User: The target is a bacterial C4-type zinc ribbon domain-containing protein.

Target sequence: MKSLTEKLLVLQDIEIKLKEIRSEDYLKAGFTINEEKLLEIESYKQKLESEIPPNYLRKFKALFNKYSRAVASVYENTCTNCFSKLPTGIKKPLENELIFCNVCGMILYFP

Starting binder: MSRVRELLAPLLAVYLIVLEGPKGDEELRAEAEREIYEAFEEAARIDDLVEADRVLERRVRAVFARYVLQRRQ

Expert: All structures and outcomes here are computed predictions, with no experimental check.

User: What does R3Y+E20R do to the starting binder?

Expert: Predicted affinity decreases, and no reliable pose emerges. Binder R3, on the first helix, forms a salt bridge with target E6, while binder E20, in the following loop, pairs with target K37 and hydrogen-bonds to N34. Tyrosine removes one charge and arginine reverses the other, so either could be responsible.

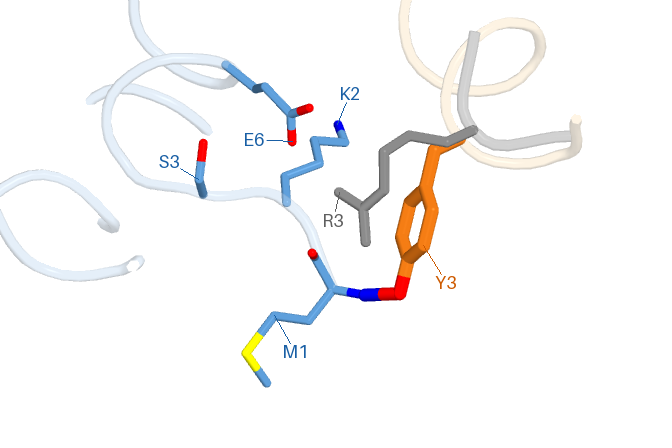
R3Y beside target M1, K2, S3 and E6, with the old side chain gray, the new one orange and target residues blue. Each close-up shows one of several predicted models, with close polar atoms joined by dashes; the text follows the consensus of the predictions, so the two can differ.

User: And A13E+V14L?

Expert: This is a large predicted loss, with no dependable placement of the binder. Binder V14 sits among target I14, K17, L18, I21 and I41, where leucine may fit poorly. Binder A13 only grazes target I41, and glutamate would put a charge by that nonpolar residue.

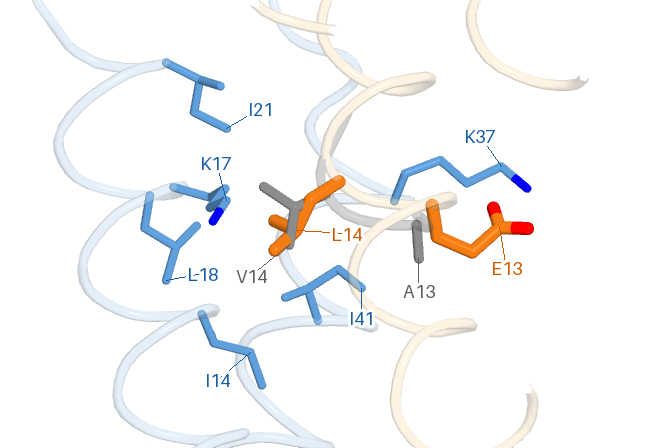
V14L and A13E with target I14, K17, L18, I21, K37 and I41.

User: How does Y15R+R61F compare?

Expert: It ranks far lower, and the pose is uncertain. Binder Y15 lies against target K17, which an arginine could repel. Phenylalanine also cannot keep the salt bridge from binder R61, on the third helix, to target E20.

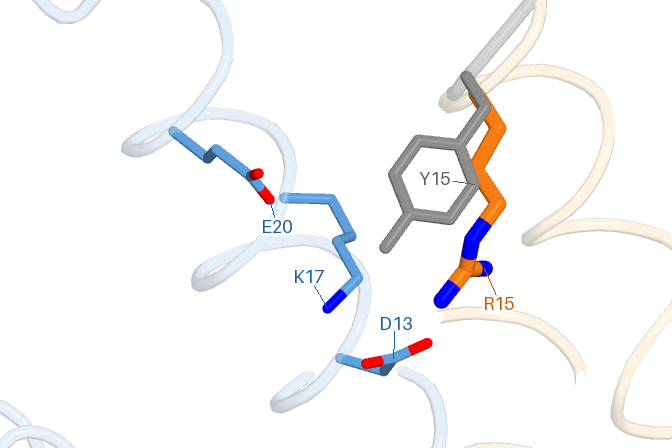
Y15R near target D13, K17 and E20.

User: What about P10A+F64I?

Expert: The predicted effect is negative, without a trustworthy pose. Binder P10 rests on target V10 and Y44, and binder F64 on target Y26 and F31. Both replacements are smaller and may cover these surfaces less well.

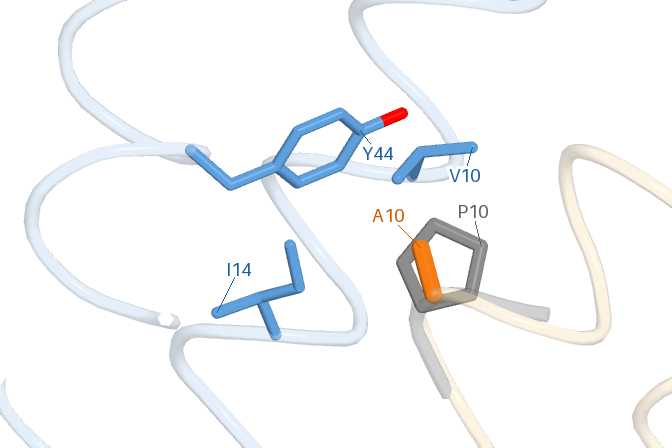
P10A with target V10, I14 and Y44.

User: What happens with L7F+L11R?

Expert: Predicted affinity decreases sharply, and the complex is not modelled with confidence. Binder L7 touches target K2, E6 and V10, and binder L11 touches target D13, I14 and K17. The ring may crowd the first site, or arginine may be unwelcome beside the second site's isoleucine and lysine.

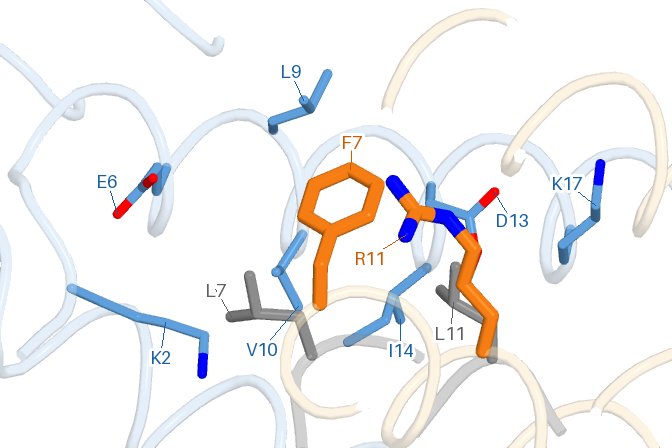
L7F and L11R along target K2, E6, L9, V10, D13, I14 and K17.

User: What does K23P+E33R give?

Expert: A large predicted gain, making this the running best. Neither binder position, 23 in a loop or 33 on the second helix, touches the target consistently before or after. Elsewhere, binder P22 now meets target T32, binder D48 hydrogen-bonds to target Y109, and binder V50 reaches target L9. Proline may stiffen the loop, but the effect seems indirect and cannot be assigned to either mutation.

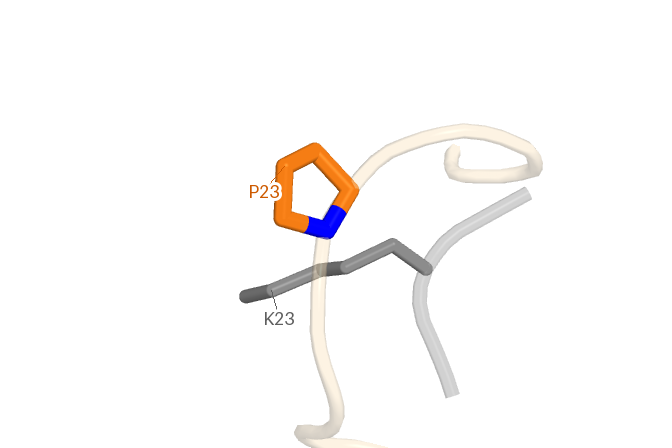
K23P, with no target residue close enough to be drawn.

User: Building on that, how does M1P+V18S fare?

Expert: It is predicted to weaken binding considerably. Binder position 1 has no stable contact either way. Binder V18 lies against target I21 and F31, whereas serine keeps only I21, so a small polar group probably serves this hydrophobic patch poorly.

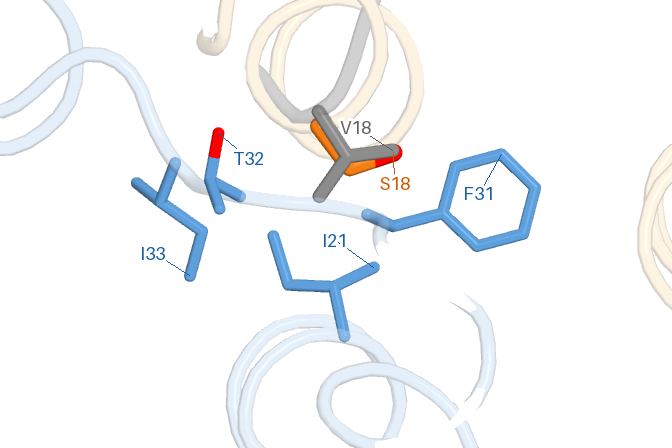
V18S with target I21, F31, T32 and I33.

User: And I17L+E57I?

Expert: The design ranks much lower. Binder I17 nestles among target I21, I33, K37, L38 and I41 and makes a backbone hydrogen bond with N34. Leucine retains only K37, suggesting that branching close to the backbone matters here. Binder I57 removes a like-charge pairing with target E20 and touches K17, but that does not rescue the combination.

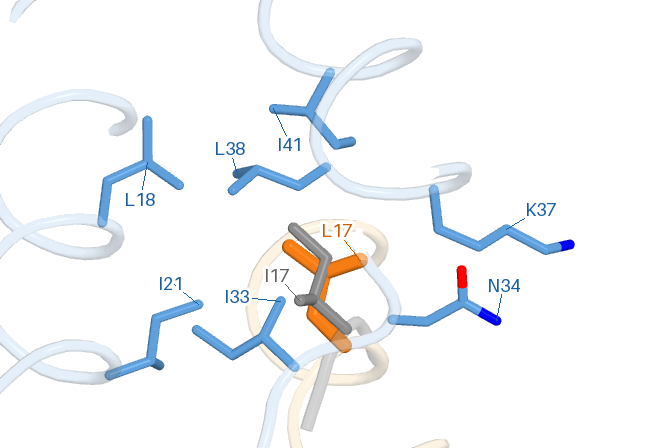
I17L among target L18, I21, I33, N34, K37, L38 and I41.

User: What comes of P10A+Y15A?

Expert: The predicted effect is strongly negative, and no clear pose remains. In the running best, binder P10 contacts target Y44 and binder Y15 contacts target K17. Trimming both to alanine plausibly removes too much packing surface.

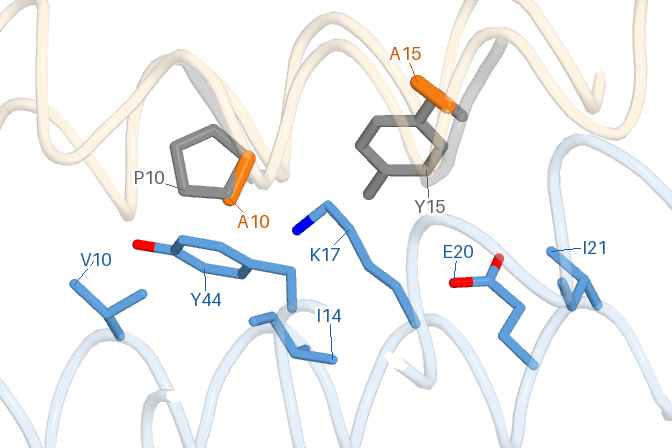
P10A and Y15A with target V10, I14, K17, E20, I21 and Y44.

User: How about L7S+A13F?

Expert: Predicted affinity is essentially unchanged, so the running best stays. Serine at binder position 7 only brushes target K2 and V10, giving up leucine's packing there and on E6. Binder F13 reaches target K37, E40 and I41, well beyond alanine. A loss and a gain may cancel, or both may matter little.

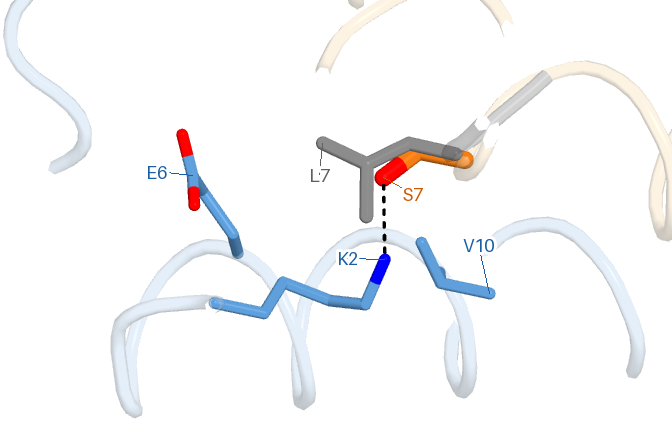
L7S near target K2, E6 and V10.

User: What is the effect of V14A+E20G?

Expert: It is a large predicted loss, with the binder's position left unresolved. Alanine would underfill the space binder V14 occupies between target I14, K17, L18 and I41. Glycine removes the side chain that binder E20 lays against target N34 and K37, and may loosen the loop.

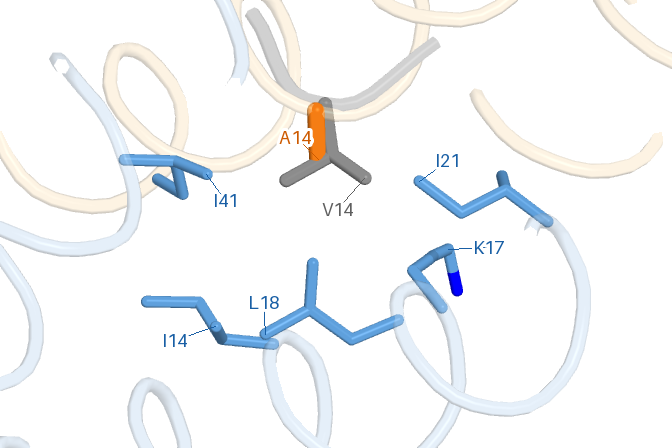
V14A with target I14, K17, L18, I21 and I41.

User: And P10Q+E57D?

Expert: Predicted affinity decreases substantially. Binder Q10 still touches target Y44, and binder D57 trades proximity to the acidic target E20 for a salt bridge with K17. Those contacts do not explain the result, though binder L11 loses target I14 and binder R71 loses its packing on target G30, hinting at a shifted fit.

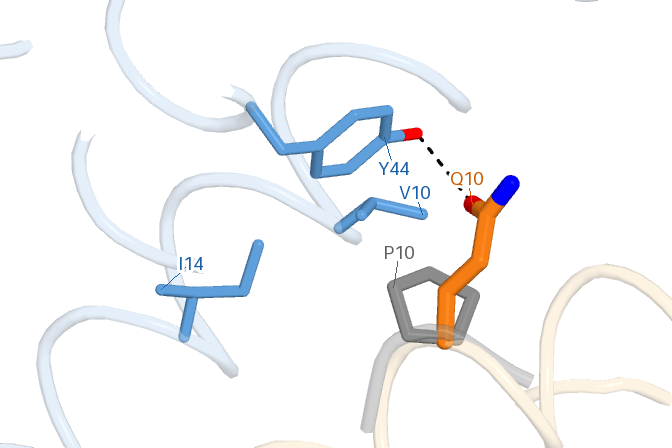
P10Q beside target V10, I14 and Y44.

User: Where does V14Y+R71F rank?

Expert: Far lower, and without a credible pose. Tyrosine is probably too bulky for the hollow by target I14, L18 and I41 that holds binder V14. Phenylalanine also cannot supply the hydrogen bonds from binder R71 to the backbone of target A29 and G30.

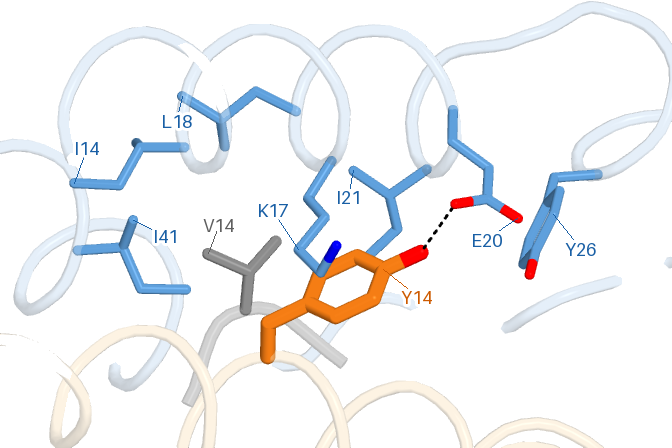
V14Y with target I14, K17, L18, E20, I21, Y26 and I41.

User: What about A13Y+I17L?

Expert: This is predicted to weaken binding greatly. Binder Y13 gains packing on target K37, E40 and I41, plus a hydrogen bond to E40, but binder L17 again keeps only target K37. Since a ring at position 13 was tolerated alongside L7S, and both I17L designs shed the same contacts, leucine is the likelier cause.

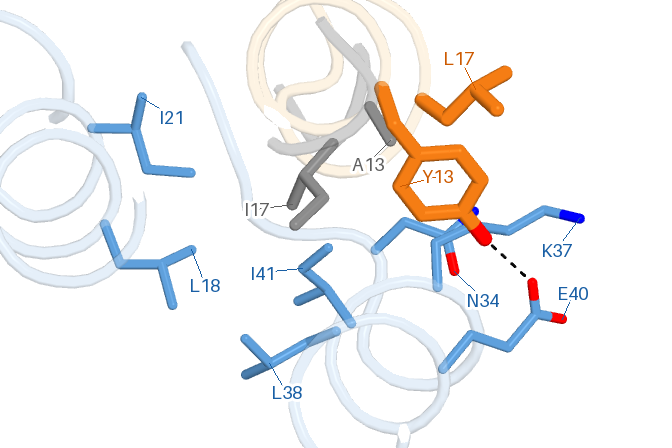
I17L and A13Y with target L18, I21, N34, K37, L38, E40 and I41.

User: How does R3M+P10A do?

Expert: The predicted loss is large. Binder M3 rests on target M1 and K2, but lacks arginine's salt bridge to E6 and hydrogen bond to the M1 backbone. Binder A10 still meets target Y44. As with P10Q, binder L11 and R71 lose their packing on target I14 and G30, so the proline may help set the binder's position.

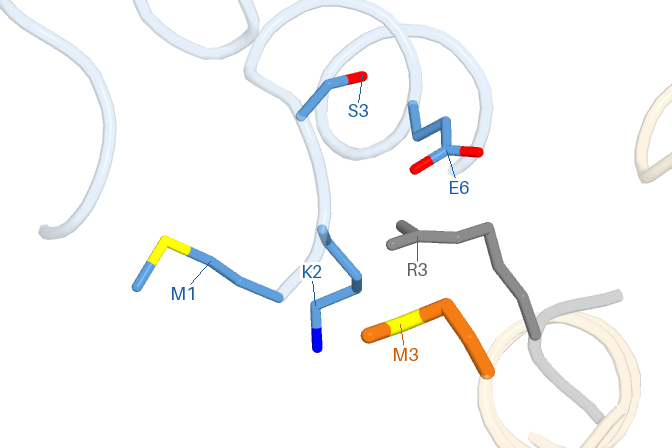
R3M beside target M1, K2, S3 and E6.

User: And L11I+V18Q?

Expert: Predicted affinity decreases steeply. Binder I11 keeps target D13 and K17 but loses V10 and I14. Binder Q18 keeps target I21 and exchanges F31 for Y26 and I33, placing an amide in largely hydrophobic surroundings. Binder V14 and I17 also lose packing, so the central fit appears disturbed.

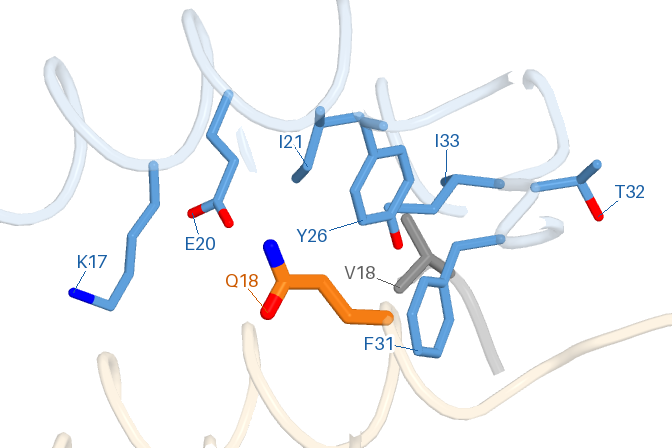
V18Q with target K17, E20, I21, Y26, F31, T32 and I33.

User: What does L7M+D53N do?

Expert: It is predicted to strengthen binding and becomes the running best. Binder M7 touches target K2, E6 and V10, just as leucine does. Binder D53, on the third helix, has a salt bridge with target K17 but sits near the like-charged D13. Neutral asparagine hydrogen-bonds to both, plausibly relieving repulsion. Binder Y15 also gains packing on target E20 and I21.

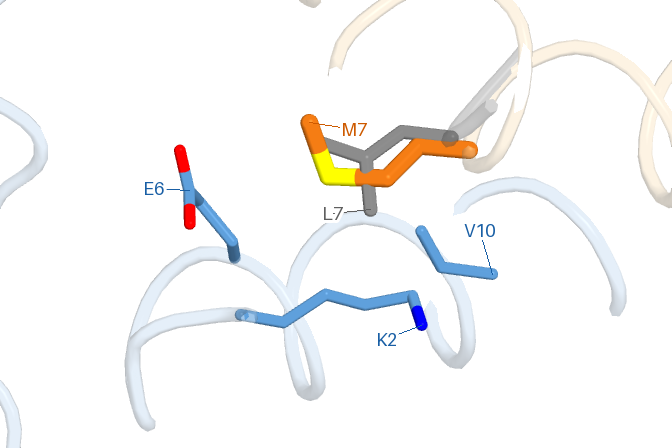
L7M with target K2, E6 and V10.

User: From there, what about M1P+M7L?

Expert: The predicted effect is neutral, and the running best is kept. Binder L7 makes the same contacts as methionine, and position 1 still has no lasting contact. This step points to D53N as the source of the preceding gain, and to V18S as the trouble in M1P+V18S.

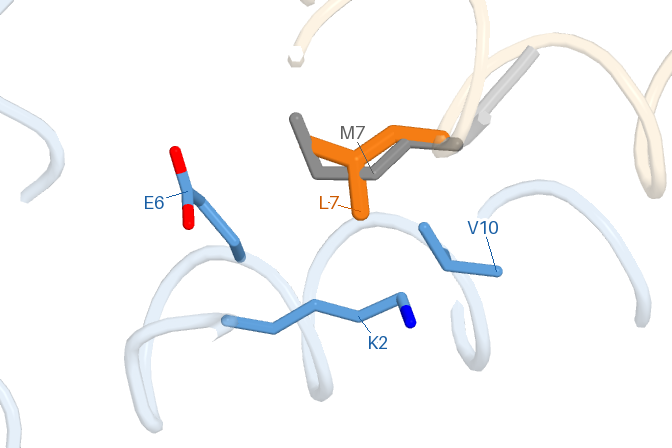
M7L with target K2, E6 and V10.

User: And N53E+R72Y?

Expert: It ranks much lower, with no reliable pose. Glutamate replaces binder N53, which bridges target D13 and K17, and could restore the repulsion with D13. Tyrosine may forfeit the hydrogen bond from binder R72 to the backbone of target K28. Aspartate at position 53 did allow a pose, so charge alone may not explain this.

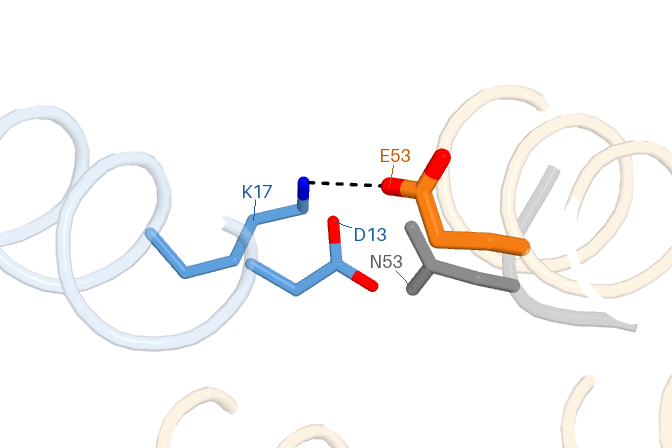
N53E near target D13 and K17.

User: Which design is best overall, and what does this target want?

Expert: The best carries L7M+K23P+E33R+D53N. It ranks far higher than the start and has a confidently predicted interface.

Final binder: MSRVREMLAPLLAVYLIVLEGPPGDEELRAEARREIYEAFEEAARIDDLVEANRVLERRVRAVFARYVLQRRQ

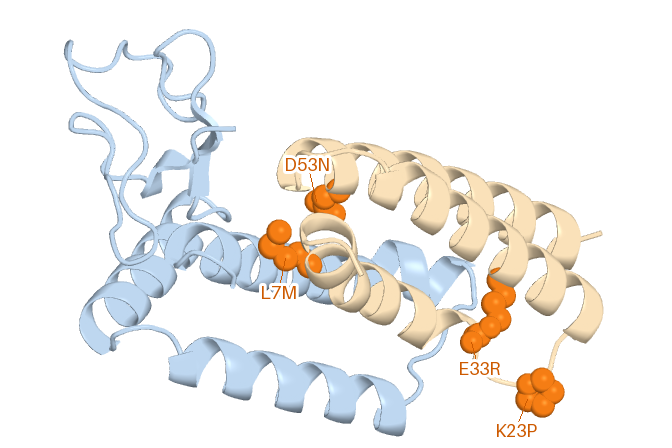
The whole final complex, with the target pale blue, the binder pale orange and side chains that differ from the start as orange spheres.

The predictions favor a closely fitted hydrophobic center on the binder's first helix: L11 against target I14, V14 by target I14, L18 and I41, I17 among target I21, I33 and L38, and V18 on target I21 and F31. Binder P10 and Y15 flank it, while binder F64, Y67 and V68 cover target F31. Binder positions 7 and 13 appear more forgiving.

Around that center, they favor complementary polar groups: binder R3 for target E6, binder E20 for target K37, binder R61 for target E20, and binder R71 and R72 for the target backbone from K28 to G30. A neutral amide suits binder position 53, between target D13 and K17. Binder P23 and R33 are favored as a pair despite having no steady target contact.

Mutations were made in pairs, so individual blame is inferred. Still, the predictions argue against resizing binder V14, putting leucine at 17, making 18 polar, replacing P10, placing an acid at 53, or giving up the salt bridges at the edges.